# Fitting an antibody to a RidA family protein

How does a binder grip a surface where oily and charged side chains sit side by side? On this RidA family protein, helices present nonpolar groups among acids and bases, so covering the former means living next to the latter.

Target sequence: MEFIHTNHSKFSSGHYCPAIIHDGIAYISGQLPINYDLKEKFPKGSLKDQVKQALSNLEAVLIQCGSSRKSVLKTTVYVSDIDGWEEVNQTYAEFFGEHKPARTIVPTAGLHFNSLIEIDAVAAVESEENKG

Starting antibody Fv: VH: DVQLQESGPSLVKPSQTLSLTCSVTGDSITDDLYSWIRKFPGNRLEYMGYVGFFEDEEYNPSLKSRISITRDTSKNQYYLDLNSVTTEDTATYYCANTNLKYWGQGTLVTVSA VL: DIVLTQSPATLSVTPGNSVSLSCRASQSIHGNNHWYQQKSHESPRLLIKAAKRPESGIPSRFSGSGSGTDFTLSINSVETEDFGMYFCQQSNIYLSTFGGGTKLEIK

Structure prediction before any mutation:
Amino acid sequence: MEFIHTNHSKFSSGHYCPAIIHDGIAYISGQLPINYDLKEKFPKGSLKDQVKQALSNLEAVLIQCGSSRKSVLKTTVYVSDIDGWEEVNQTYAEFFGEHKPARTIVPTAGLHFNSLIEIDAVAAVESEENKG
Amino acid sequence: DVQLQESGPSLVKPSQTLSLTCSVTGDSITDDLYSWIRKFPGNRLEYMGYVGFFEDEEYNPSLKSRISITRDTSKNQYYLDLNSVTTEDTATYYCANTNLKYWGQGTLVTVSA
Amino acid sequence: DIVLTQSPATLSVTPGNSVSLSCRASQSIHGNNHWYQQKSHESPRLLIKAAKRPESGIPSRFSGSGSGTDFTLSINSVETEDFGMYFCQQSNIYLSTFGGGTKLEIK
């Protein structure tokens, strides 16, 4: 069992690890649309901007896990307003392209720091044998 | 297999912009992400950064004011622009995938008047 | 920035003997330590990922250990093809940093 830590963990006091790898599978904590370069915990921008930021944060964790967007097995997408789902889905689909992870969509009453979206994932750790 | 090749000028004058190209063959750059790394005289390695799928910039803070990494997916190429170079930027420049498993052969860039 | 300090700077060894290379981080990087080999006129080659996970195709004489701040690359029964530079790398903090390297040379 491997515990993956990121620069993001310095900005959180929560009881969680950014990701855990076990038996070649990465279990990735929910990614909020926080731009860590700006050192601001309240996300900025439109729904589309926040979806891009959350997916970019997920991509950074995937890279640290030795994974990629093409090796994501399952996502859970938390939305603060289900009426915005079609807009979220456009950017989500662009990110994954032809790869279609298993997916659950969860409407919420709200997300931390007034976020519009949060995304977690389960991904396969890539190896030489799995290189396509 | 994926193969990486750096190209660009071997000599750049101080205050100019250093511009390099990483050409990727054997696969599409839409399937992976690529980084720039440099090795100084004296064997010190420095990670420079990468750009994510949505072209979000992930740069070394020491370079953030001078660096730009871009890509052209139609040409299967990544680019490095390093502005306002000095002799301290003399190094061998490599491109690699973000997991640092696949590396180019490297290209030596000398910054000299 | 996380500073990785590698020691010794140069390590001379007779082929057939075993060696250990040290990498110390200025703060905890947990298990996010990686080891690379670079021979003359070649690009770096990934040997060990996540402190102790060998890459596919790496000879079994290479092994990694450690966690937190202290990491070791071990080479059992050094072969002539093993001489060159060895670098450690951390990926725990926002952007990676590398150690200064250890030169492994023939005694």

Residues are numbered sequentially along each chain. Binder residues are marked heavy or light, and unmarked ones belong to the target. All structures and outcomes here are computed, and no binding has been measured.

## Heavy F53L and heavy Y102Q

What happens when two aromatic residues lose their rings?

Prediction: The mutant comes out far behind the starting design, which is kept.

Heavy Phe53 lies against Arg69, Glu94 and Phe95, its backbone hydrogen-bonded to Glu59, while heavy Tyr102 hydrogen-bonds to Lys131. The mutant has no reliable pose. Leucine may fill the ring's place poorly, but either change could be responsible.

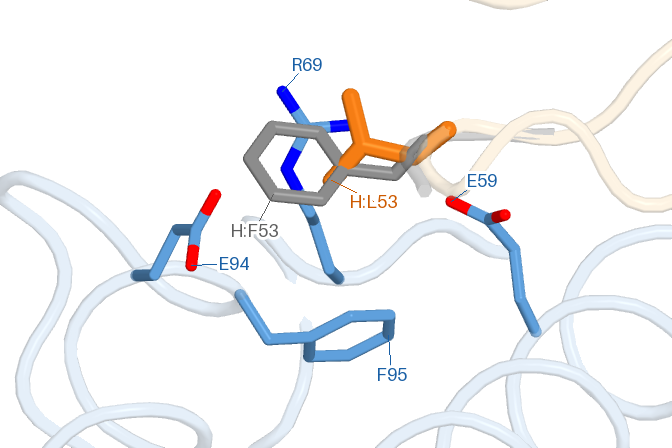
Heavy F53L near Glu59, Arg69, Glu94 and Phe95, with the old side chain gray, the new one orange and target residues blue. Dashes in these pictures mark polar contacts in a single prediction; only those that persist from model to model count as bonds in the text.

## Heavy E58Y and light H30Y

What do two new tyrosines do?

Prediction: This pair comes out ahead and becomes the best design so far.

Heavy Glu58 has no lasting contact, and tyrosine there only grazes Ser56. Light Tyr30 rests on His5, as the histidine did. These similar contacts leave the gain unexplained, and both changes carry forward.

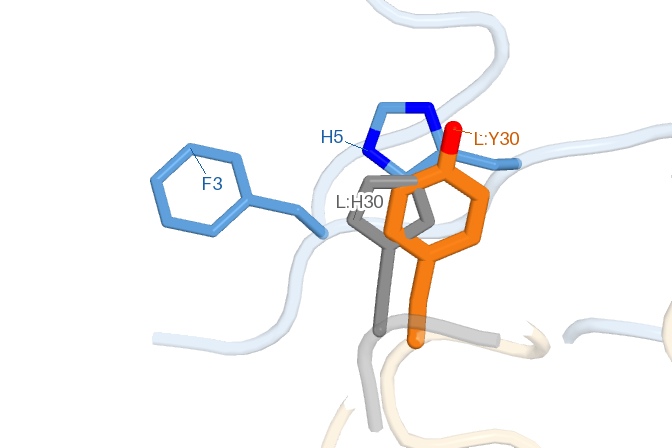
Light H30Y beside Phe3 and His5.

## Light N33L

Does turning this asparagine nonpolar matter?

Prediction: The mutant is about level with the best design so far and is dropped.

Neither side chain makes lasting contact with the target, so the added hydrophobic surface presumably has nothing to cover.

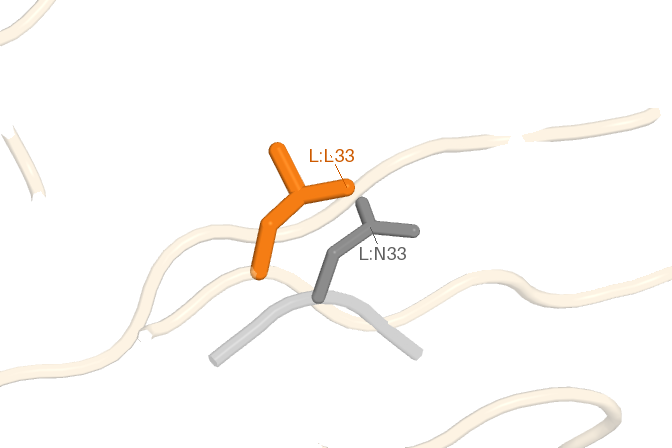
Light N33L, with no target residue close enough to draw.

## Heavy F53E and light R53V

How does the design take gaining an acid and losing a base?

Prediction: It falls far behind, and neither change is kept.

No trustworthy pose emerges. Valine cannot reproduce light Arg53's salt bridge to Glu2, and glutamate would replace heavy Phe53's ring with a negative charge near Glu59 and Glu94. Both mutants lacking that ring fare badly, which suggests it matters, though each carries a second change.

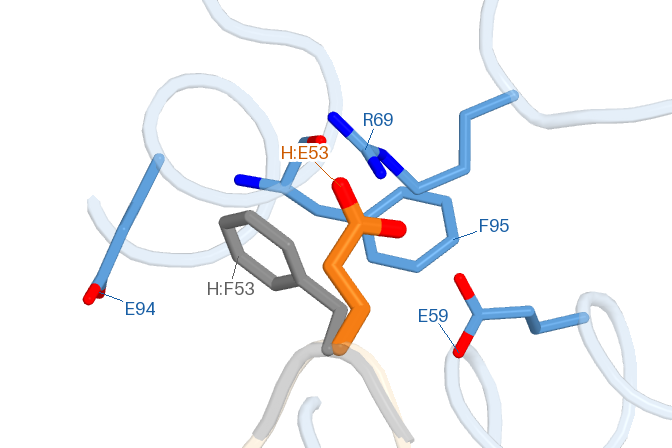
Heavy F53E laid onto the earlier design's pose, near Glu59, Arg69, Glu94 and Phe95.

## Light Y94L

What follows from trading this tyrosine for leucine?

Prediction: Leucine comes out ahead, giving a new best design so far.

The tyrosine touches Asn7 and Asp37 and hydrogen-bonds to the Tyr36 backbone. Leucine instead meets Ile63 and Gln64. New hydrogen bonds join heavy Asn99 to Glu126 and light Asn32 to the Phe3 backbone, so a smaller side chain may let the whole binder settle differently.

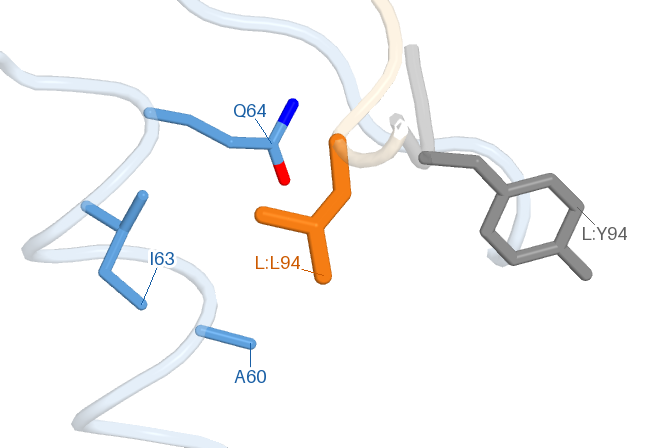
Light Y94L near Ala60, Ile63 and Gln64, with the old binder laid onto the new pose.

## Heavy D31N and heavy Y102N

How do two asparagines fare?

Prediction: They make little difference and are not adopted.

Heavy Asp31 only brushes Ser68, Arg69 and Lys70, and asparagine brushes just Lys70. Heavy position 102 now has no lasting contact with either side chain. Both seem peripheral in this pose, although the newly gained hydrogen bonds disappear.

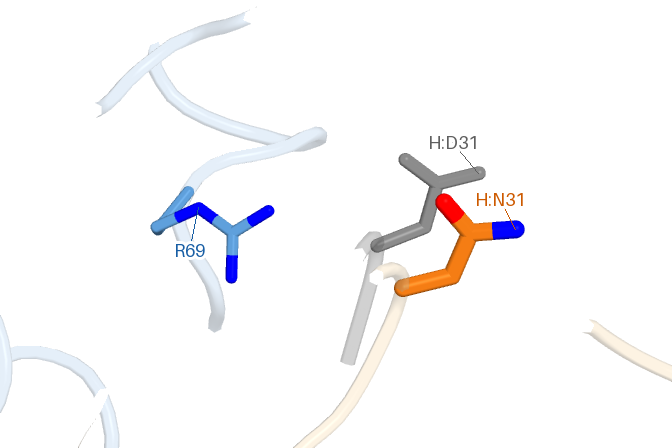
Heavy D31N beside Arg69.

## Light N92F

What does a phenyl ring do in place of this amide?

Prediction: The result is roughly a tie, so asparagine stays.

The backbone hydrogen bond to Gln64 survives, and the ring adds packing against His5 and Thr6. Light Ser56 gains a hydrogen bond to Glu128, but light Asn32 loses its bond to Phe3. Gains and losses may cancel.

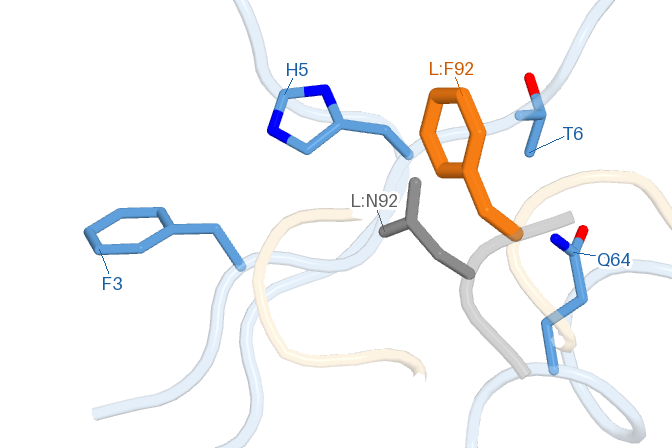
Light N92F among Phe3, His5, Thr6 and Gln64.

## Heavy N99D

What if the shape stays but a negative charge appears?

Prediction: Aspartate lands far behind and is discarded.

Heavy Asn99 sits against Gly66 and hydrogen-bonds to Glu126, whereas aspartate holds neither contact. An amide can donate a hydrogen bond to glutamate. A carboxylate cannot, and is probably repelled.

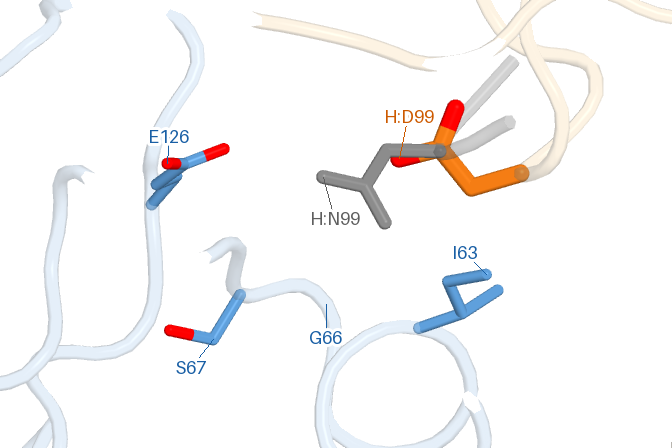
Heavy N99D near Ile63, Gly66 and Glu126.

## Heavy G52T

What happens when this glycine gains a side chain?

Prediction: The mutant comes out behind, and glycine remains.

Both residues only skim Glu59. Elsewhere, heavy Tyr102 reaches Lys131, but heavy Tyr50 leaves Ile63 and heavy Asn99 leaves Gly66. Added bulk may disturb the loop carrying heavy Phe53.

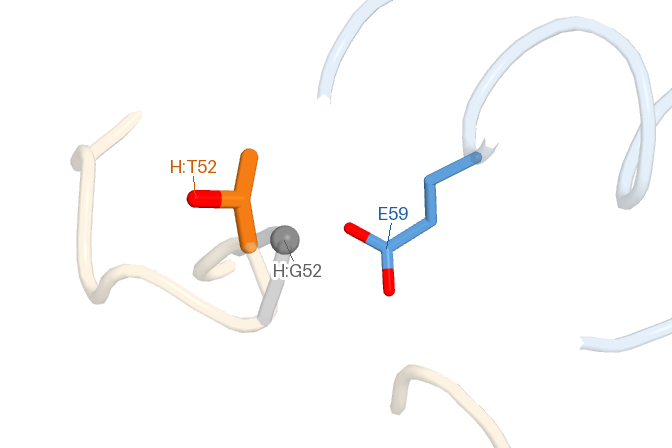
Heavy G52T beside Glu59.

## Heavy L33P and light L94H

How do proline and histidine compare with two leucines?

Prediction: Together they come out ahead, and both enter the best design so far.

Heavy Pro33 keeps the leucine's contact with Ile63 but not Glu59. Light His94 exchanges Ile63 and Gln64 for Ala60 and Asp37, hydrogen-bonding to the latter. Heavy Asp31 gains a salt bridge to Arg69, while light Ser91 hydrogen-bonds to Gln64 and light Asn32 to the His5 backbone. These polar pairings may outweigh lost contacts, including heavy Asn99's bond to Glu126, but neither change can be credited alone.

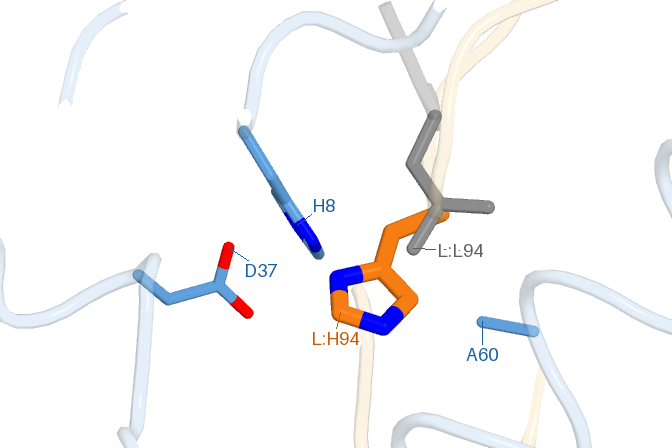
Light L94H near His8, Asp37 and Ala60, with the old binder laid onto the new pose.

## Light N92F and light I93D

What comes of placing a ring and an acid side by side?

Prediction: This mutant finishes behind and is set aside.

Light Phe92 extends the asparagine's Asn7 contact to His5 and Thr6 and adds a backbone hydrogen bond to Asn7. Light Ile93 nestles among Thr6, His8, Ala60, Val61 and Gln64, but aspartate gives that up and sits near the like-charged Asp37. That looks costly, though the ring may also contribute.

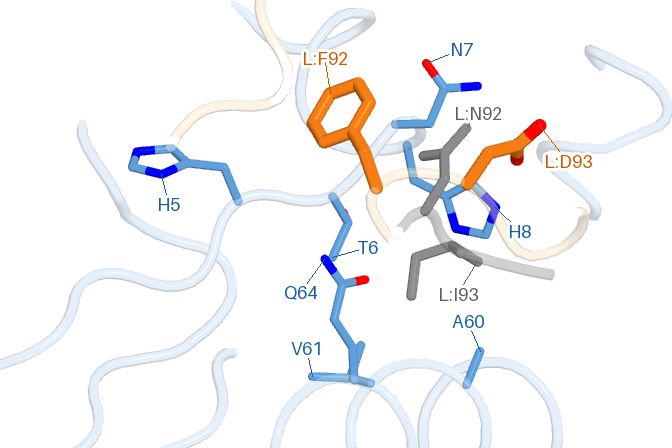
Light I93D and N92F near His5, Asn7, His8, Ala60, Val61 and Gln64.

## Heavy G52N and light N92F

How does the same ring fare with asparagine replacing glycine?

Prediction: The combination ends up far behind and is not kept.

Heavy Asn52 grazes Ser56 and Glu59, offering little beyond glycine, while light Phe92 again adds His5 and Thr6. The salt bridge to Lys70 passes from heavy Asp31 to heavy Asp27, and light Ile93 trades Thr6 for Asn7. As with threonine, crowding at heavy 52 may shift the fit.

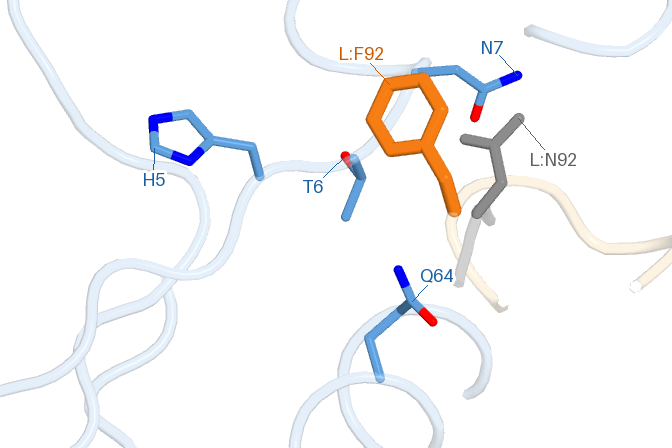
Light N92F among His5, Thr6, Asn7 and Gln64.

## Light N92F alone

What does this ring do by itself in the current design?

Prediction: It comes out behind, so asparagine is retained.

The ring meets His5 and Thr6 instead of Asn7, and light Ser91 loses its hydrogen bond to Gln64. A change that was neutral earlier now carries a cost. That cost is smaller than with heavy G52N added, which again implicates the loss of glycine.

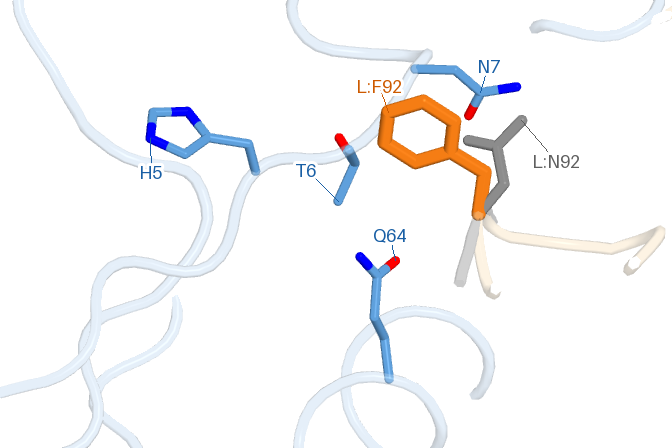
Light N92F with His5, Thr6, Asn7 and Gln64.

## Heavy N99R

What about a positive charge here?

Prediction: Arginine draws about even and is not carried forward.

Heavy Asn99 now only brushes Ile63 and Gly66. Arginine packs against both and forms a salt bridge with Glu126, but heavy Asp31 loses its bridge to Lys70, perhaps offsetting the gain.

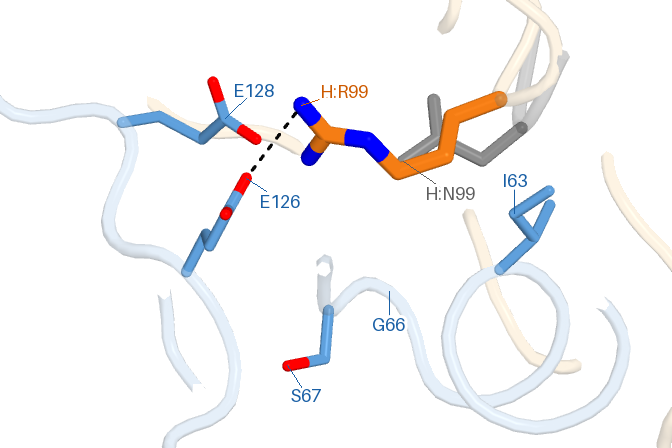
Heavy N99R near Ile63, Gly66, Glu126 and Glu128.

## Heavy D31N and light N92F

What if the ring accompanies removal of a negative charge?

Prediction: The pair trails the best design so far and is dropped.

Heavy Asn31 still touches Lys70 but lacks aspartate's salt bridges to it and Arg69. Light Phe92 again swaps Asn7 for His5 and Thr6, and light Ser91 and Ile93 lose contacts. Since the ring alone also falls behind, the bridges' value remains uncertain.

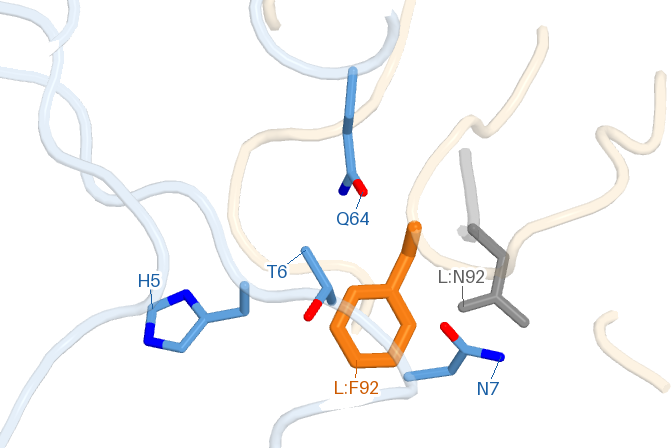
Light N92F beside His5, Thr6, Asn7 and Gln64.

## What this target wants

The overall best design carries heavy L33P and E58Y with light H30Y and L94H. It comes out far ahead of the start in the prediction, with a confidently modelled interface.

Final sequence: VH: DVQLQESGPSLVKPSQTLSLTCSVTGDSITDDPYSWIRKFPGNRLEYMGYVGFFEDEYYNPSLKSRISITRDTSKNQYYLDLNSVTTEDTATYYCANTNLKYWGQGTLVTVSA VL: DIVLTQSPATLSVTPGNSVSLSCRASQSIYGNNHWYQQKSHESPRLLIKAAKRPESGIPSRFSGSGSGTDFTLSINSVETEDFGMYFCQQSNIHLSTFGGGTKLEIK

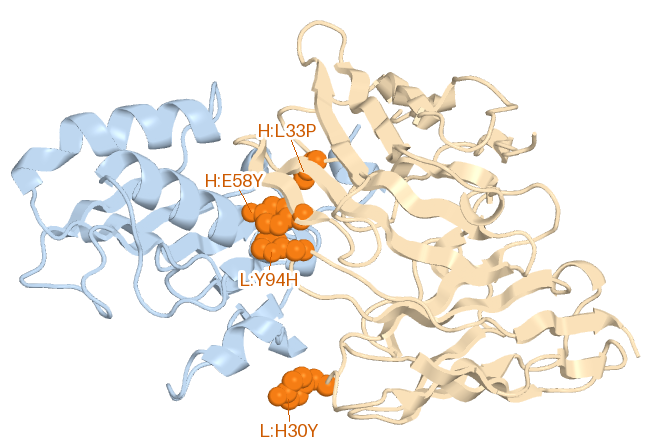
The final complex, with the target pale blue, the binder pale orange and side chains differing from the start as orange spheres.

The predictions favor nonpolar contacts bordered by matched polar groups. Aromatic heavy Phe53 and the untested heavy Phe54 cover the patch around Phe95, heavy Pro33 and Thr98 meet Ile63, and light Ile93 fits against Ala60 and Val61. Around them, light Tyr30 rests on His5, light His94 and Ser91 hydrogen-bond to Asp37 and Gln64, heavy Asp31 pairs with Arg69 and Lys70, and light Arg53 pairs with Glu2.

They also favor keeping glycine at heavy 52, asparagine over phenylalanine at light 92, and something smaller than tyrosine at light 94. Avoid an acid at heavy 99, facing Glu126. On the weaker evidence of paired changes, also avoid an acid at light 93 and keep the ring at heavy 53.